# Nanobody substitutions against a Desulfobotulus ATP-binding protein

The starting design was a 116-residue nanobody (VHH), set with all three CDRs against an ATP-binding protein from Desulfobotulus, or possibly one domain of it. All structures and binding effects described here were predicted by computer, and none was measured in a lab.

Target sequence: MKKIRVEAVLDKLETVLVFTGEEAEAAGLDPGKCIKLALVLEEAFVNICSYAYPEGSGITEIFCYTDESFFMVEIHDEGEAFNILSLPDPDTSLGIDEREIGGLGIHFIRKFTDKVTYRREENRNILSMHFGIH

Starting nanobody: QVQLVESGGGLVQPRGSLRLSCAASGFTDEIYAASWYRQAPGKEREMVSTIYLLRNIPNYSDSVKGRFTISRDNAKNTVYLHMNSLKPEDTAVYYCNALDIDGEPWGQGTQVTVSS

Structure prediction before any mutation:
Amino acid sequence: MKKIRVEAVLDKLETVLVFTGEEAEAAGLDPGKCIKLALVLEEAFVNICSYAYPEGSGITEIFCYTDESFFMVEIHDEGEAFNILSLPDPDTSLGIDEREIGGLGIHFIRKFTDKVTYRREENRNILSMHFGIH
Amino acid sequence: QVQLVESGGGLVQPRGSLRLSCAASGFTDEIYAASWYRQAPGKEREMVSTIYLLRNIPNYSDSVKGRFTISRDNAKNTVYLHMNSLKPEDTAVYYCNALDIDGEPWGQGTQVTVSS
Repeated sequence: MKKIRVEAVLDKLETVLVFTGEEAEAAGLDPGKCIKLALVLEEAFVNICSYAYPEGSGITEIFCYTDESFFMVEIHDEGEAFNILSLPDPDTSLGIDEREIGGLGIHFIRKFTDKVTYRREENRNILSMHFGIH
Repeated sequence: QVQLVESGGGLVQPRGSLRLSCAASGFTDEIYAASWYRQAPGKEREMVSTIYLLRNIPNYSDSVKGRFTISRDNAKNTVYLHMNSLKPEDTAVYYCNALDIDGEPWGQGTQVTVSS
């Protein structure tokens, strides 16, 4: 298991994507799923930046680990209780070019991960995402 | 469904250049990424480059970094692969692939041949 700690700000998105992308490649996740991973993480991280720390910023920890079947990413924050999976879907009548960053929608995260769950434990929001290695 | 058509392949000399095009048609409102893959005879298909369409961010495999550029036409549903400093090792069928909300369509491929 590998992790990084970053401030929950948009300036850190590239760092998150590089870290998780490198770990996914090392785990043998196929290129198509690596593309899905990058997009899902962008959506998840941007929404965490928007909702977890409404009056400022805080730390996120991103964990990567692998078993025989899955590459797994967990994002932890200590912000306000917020289930990112409960957000409403965006208005998809706008084209992708017209949507703001982080406006892809939660249906996008669910569609492009093999499993996604949310839990709140010990003042932490924990988003867990699984991608099959097959 | 989204359909993809590649064009621009051909025979080129080493150190030459080509531009491949991938034109998308159909219901294209929810394409999130476009990629170029290639497959040489007797080898597995490999990813060459991806462009993430929300922020127009390119990504490249190590074998093509600094030589190839992926780009998108603002007016349209077309993605380009600009290939420079071509080598015989770049000889392959090049395929376009999209990540659409409803699937991951592939084009039929365009042949690139770099003479030795």

Residues are numbered sequentially along each chain, with no antibody numbering scheme.

The binder's CDR2 lay against a target helix, with T50 and Y52 on the patch formed by I35, A38 and L39, and R55 paired with the target's E42. The binder's Y32, L54, L99 and I101 covered neighbouring, largely hydrophobic surface. Further salt bridges ran from its E30, R72, D102 and E104 to the target's R99, D97, K111 and K36, respectively.

A script chose the substitutions. Each mutant was built on the running best, initially the starting design, and compared with it.

## CDR1 and its neighbours

The first mutant was E30V+R55N. In CDR1, E30 had rested on the target's T92 and formed a salt bridge with its R99, while R55 in CDR2 had paired with the target's E42. Computed binding went down. V30 lay against the target's I96 and R99, N55 hydrogen-bonded to E42, and the binder's D102 lost its bridge to K111. Giving up charge pairs probably cost more than the new contacts returned, though neither substitution could be blamed individually.

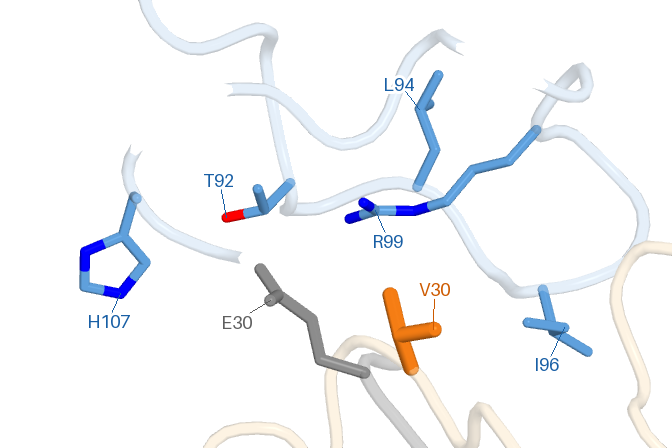
E30V near the target's T92, I96 and R99, with the old side chain in gray, the new one in orange and target residues in blue. Only one of the repeated predictions is pictured each time, with dashes for its possible hydrogen bonds; the discussion ignores those that don't recur across predictions.

Y32R replaced a CDR1 tyrosine that had nestled among the target's I96, L104, F108 and F112. Predicted binding was about unchanged, and the substitution was not kept. R32 lay along the target's L39 and F108 and formed a salt bridge with E43, but the binder's R72 and D102 lost their bridges. Arginine can pack with its aliphatic stem while its tip reaches an acid, and here the gains and losses seemed to cancel.

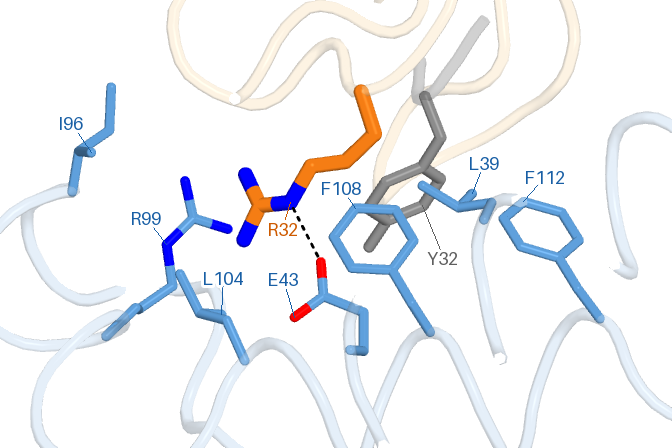
Y32R with the target's L39, E43, L104, F108 and F112.

Y32W+L99N changed the same tyrosine together with a CDR3 leucine that had touched the target's K36 and F112. This mutant came out far behind in the prediction. It had no reliable pose, so no new contacts could be read. The larger ring may have fitted poorly, or the polar amide may have been ill-suited to the surface around F112.

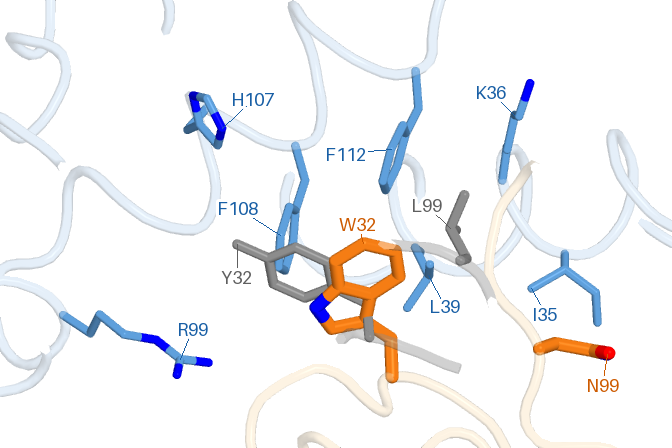
Y32W+L99N with the target's K36, L39, F108 and F112.

S35P altered a CDR1 serine that had only grazed the target's I35. It was predicted to destabilize the complex. Proline did pack against I35, but the binder's E30 came away from the target's T92, and its Y32 from F112. Proline restricts the backbone and lacks an amide hydrogen, so it may have disturbed the support for CDR1.

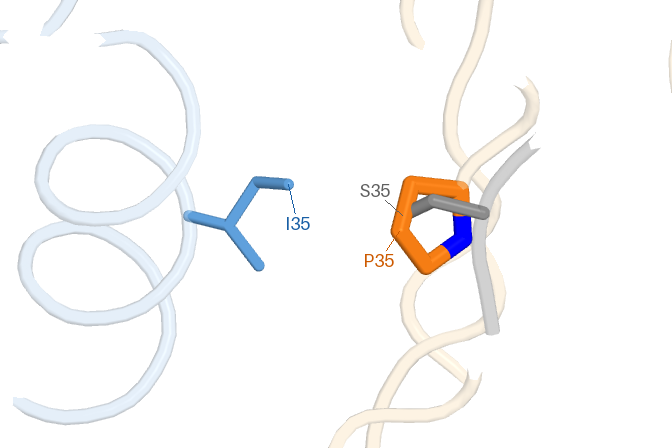
The binder's S35P beside the target's I35.

## The CDR3 contact near K36 and F112

In D29S+L99F, the CDR1 aspartate had only brushed the target's G95, I96 and R99, while the leucine had sat on K36 and F112. The pair came out behind in the prediction. S29 remained marginal, and F99 spread over the target's I35, K36, L39 and F112. Meanwhile the binder's T50 lost I35 and its Y32 lost F112. The ring may have displaced its neighbours, although an effect of D29S could not be excluded.

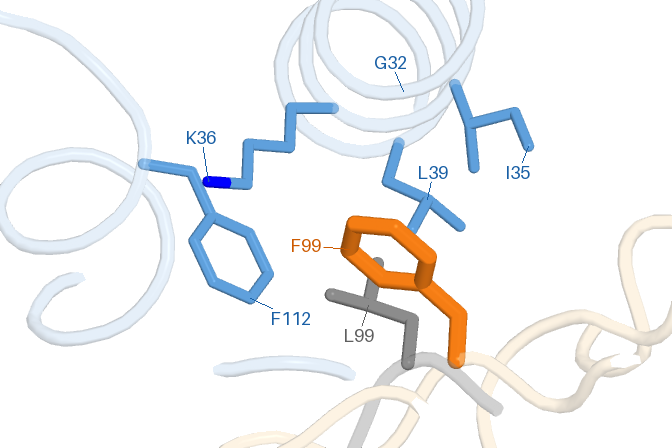
L99F with the target's I35, K36, L39 and F112.

L54V+L99W shortened a CDR2 leucine that had touched the target's I96 and L104, and enlarged the CDR3 leucine beside K36 and F112. Computed binding went down sharply. V54 kept both partners, but W99 moved to the target's G32 and I35, and the binder's E30 and E104 lost their salt bridges. Tryptophan was plausibly too bulky for the leucine's place, though it was not tested alone.

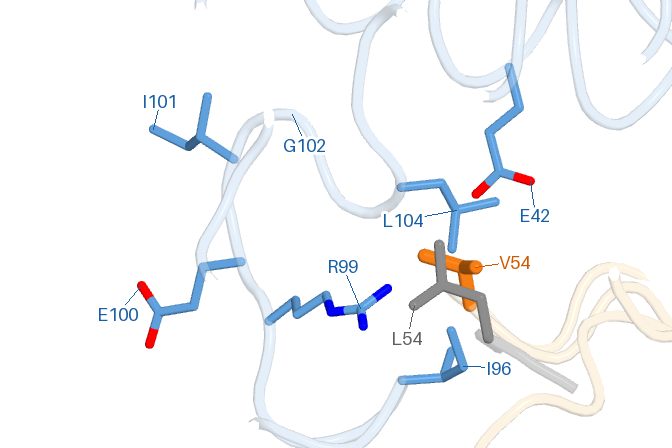
L54V with the target's I96, G102 and L104.

L99P changed only the leucine that had contacted the target's K36 and F112. It was predicted to destabilize the complex severely, and no dependable pose emerged. With no contacts to inspect, one reasonable guess was that proline distorted the backbone at the base of CDR3.

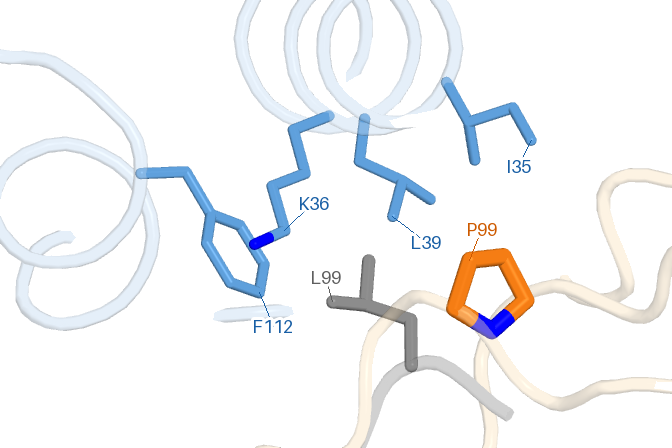
L99P with the target's I35, K36, L39 and F112.

## CDR2 and the target's helices

Y32H+Y52P replaced the CDR1 tyrosine in the hydrophobic cluster around the target's F108, and the CDR2 tyrosine covering its I35, A38 and L39. The mutant fell far behind in the prediction, and its placement on the target was uncertain. Losing both broad rings, while constraining CDR2 with proline, could have undermined the fit, but the two effects could not be separated.

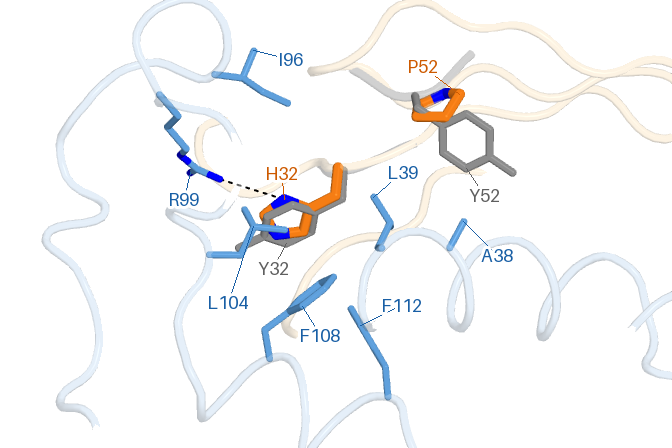
Y32H+Y52P with the target's A38, L39, L104 and F108.

R55K+D102S changed the binder's salt-bridge partners for the target's E42 and K111, in CDR2 and CDR3 respectively. Computed binding dropped. K55 touched the target's I101 instead of E42, and S102 found no lasting partner. Keeping the positive charge had not preserved the E42 pairing, and the loss of both bridges was a plausible cause of the decline.

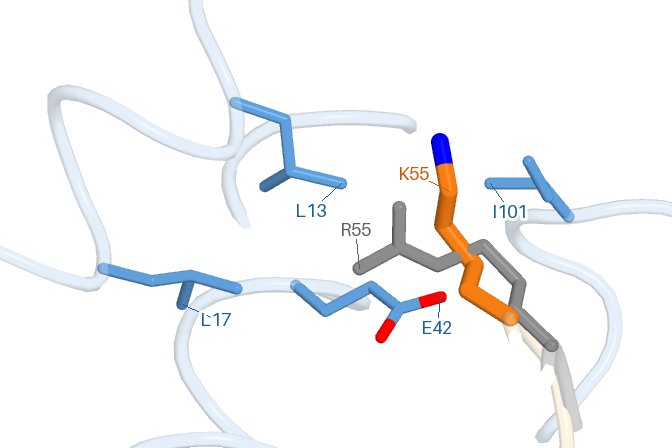
R55K with the target's L13, E42 and I101.

Y52F removed the hydroxyl from the ring lying on the target's I35, A38 and L39. The mutant came out roughly level in the prediction and was not adopted. F52 held the same contacts, although the binder's D102 lost its bridge to K111. The ring, more than the hydroxyl, appeared to be what mattered.

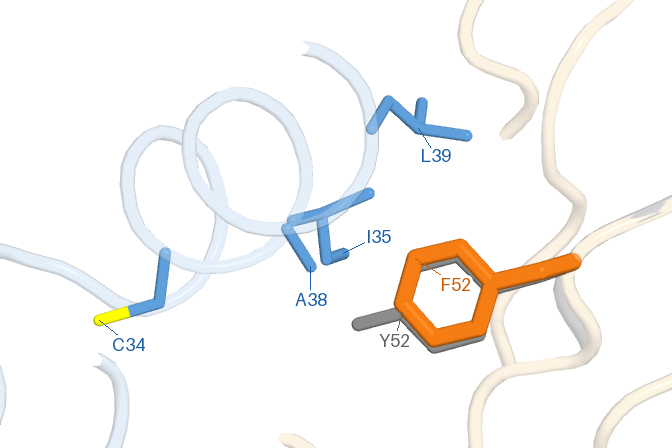
Y52F with the target's I35, A38 and L39.

T50I changed a CDR2 threonine that had rested against the target's I35. The substitution was predicted to destabilize the complex. Isoleucine touched the same residue and nothing else changed visibly, so the contacts did not explain the result.

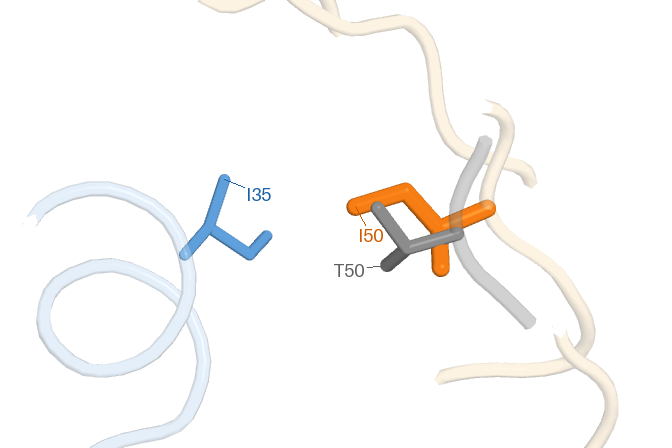
T50I beside the target's I35.

Y32R+L54R put arginines in place of two residues that had both touched the target's I96 and L104, with Y32 also reaching F108 and F112. The pair came out ahead in the prediction and became the running best. The nanobody shifted, both arginines formed salt bridges with the target's E43, and R32 lay on L39 and F108. The binder's A33 also gained L39 and its R55 gained L13, while its R72 and D102 bridges disappeared.

Since Y32R alone had been neutral, the gain appeared to need L54R, either in its own right or in cooperation with R32. Placing positive charge around E43 probably favored the shifted pose.

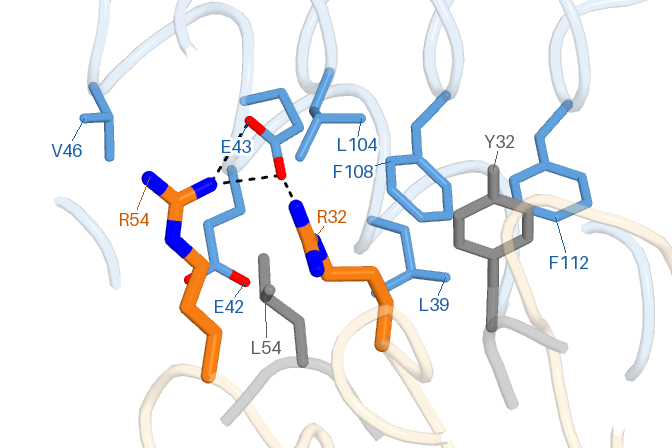
Y32R+L54R with the target's L39, E43, L104 and F108.

On that background, R55Y replaced an arginine that now lay against the target's L13 and E42 and no longer showed a salt bridge. Computed binding went up, and the substitution was carried forward. Y55 retained both contacts and added the target's L10 and V46, while the binder's I57 settled onto L13, E14 and L17. A broad aromatic ring probably suited this mostly nonpolar surface better than a charged side chain.

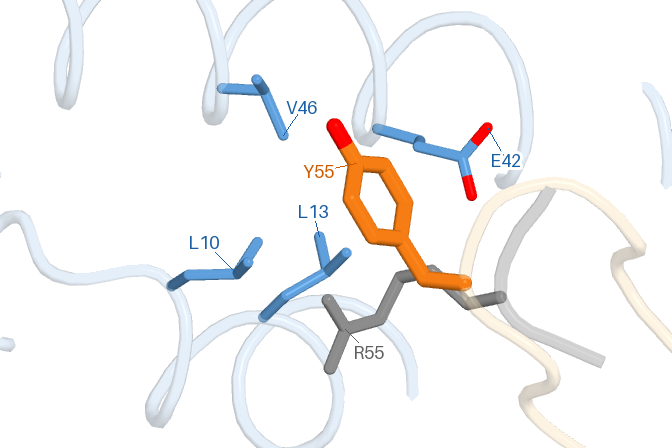
R55Y with the target's L10, L13, E42 and V46.

I57L+L99T changed the CDR2 isoleucine on the target's L13, E14 and L17, and the CDR3 leucine now on its K36, L39 and F112. The pair was predicted to stabilize the complex and joined the running best. L57 kept L13 and E14, while T99 touched the target's I35, L39 and F112. The binder's I101 exchanged a backbone hydrogen bond to K111 for packing against it. Compact threonine may have fitted the shifted pose well while still offering a methyl group, but neither substitution was tested separately.

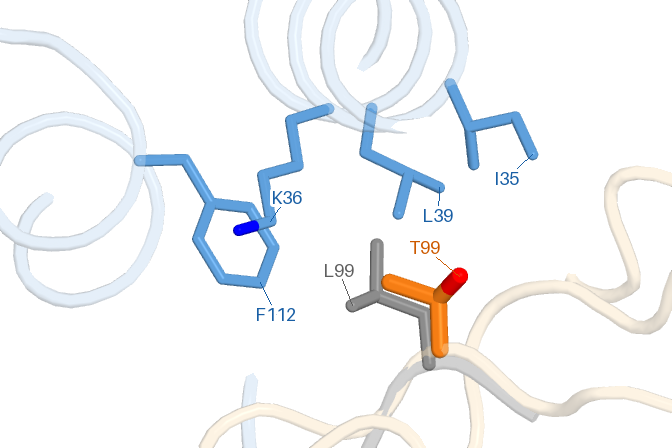
L99T with the target's I35, K36, L39 and F112.

R32N+Y55G shortened the arginine lying on the target's L39 and F108 and removed the ring covering its L10, L13, E42 and V46. Computed binding fell steeply, and the running best stood. N32 kept the arginine's packing partners, but G55 made no persistent contact and the binder's A33 lost L39. The missing ring was the most visible explanation, though R32N may also have contributed.

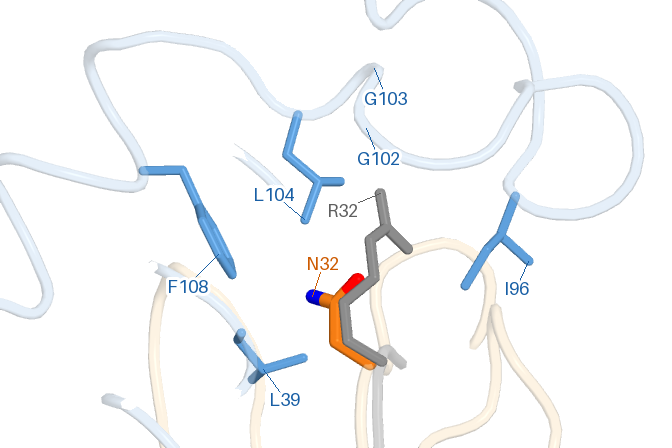
R32N with the target's L39, L104 and F108.

## What this target wants from a binder

The best design overall carried Y32R+L54R+R55Y+I57L+L99T. It came out far ahead of the start in the prediction, with a confidently modelled interface.

Final nanobody: QVQLVESGGGLVQPRGSLRLSCAASGFTDEIRAASWYRQAPGKEREMVSTIYLRYNLPNYSDSVKGRFTISRDNAKNTVYLHMNSLKPEDTAVYYCNATDIDGEPWGQGTQVTVSS

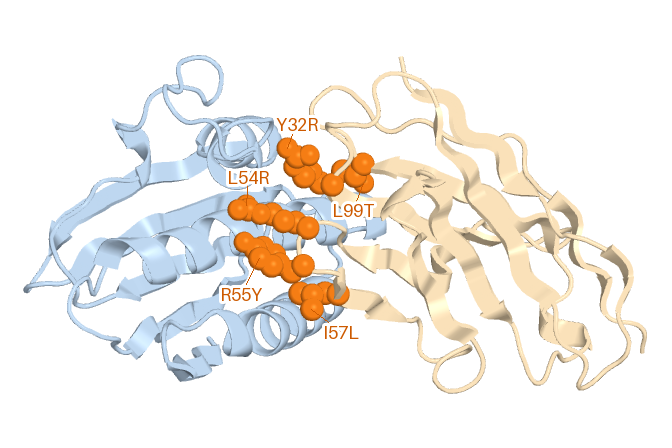
The final complex, with the target in pale blue, the binder in pale orange and side chains that differ from the start as orange spheres.

The predictions favored nonpolar cover for the target's I35, A38 and L39, using an aromatic ring at binder position 52, flanked by A33 and threonines at 50 and 99. They also favored tyrosine at 55 over the target's L10, L13, E42 and V46, with leucine at 57 beside it. The binder's I101 covered the target's H107, F108 and K111.

The favored charge pairs joined the binder's R54 to the target's E43, and its E104 to K36. The binder's R32 ended up packing on L39 and F108 without its earlier bridge, and the original bridges from binder positions 30, 55, 72 and 102 were absent from the final pose.

The predictions argued against proline at binder positions 35 and 99 and isoleucine at 50. With less certainty, because they were tested only in pairs, they also disfavored large aromatics or asparagine at 99, proline at 52, glycine, lysine or asparagine at 55, and tryptophan, histidine or asparagine at 32.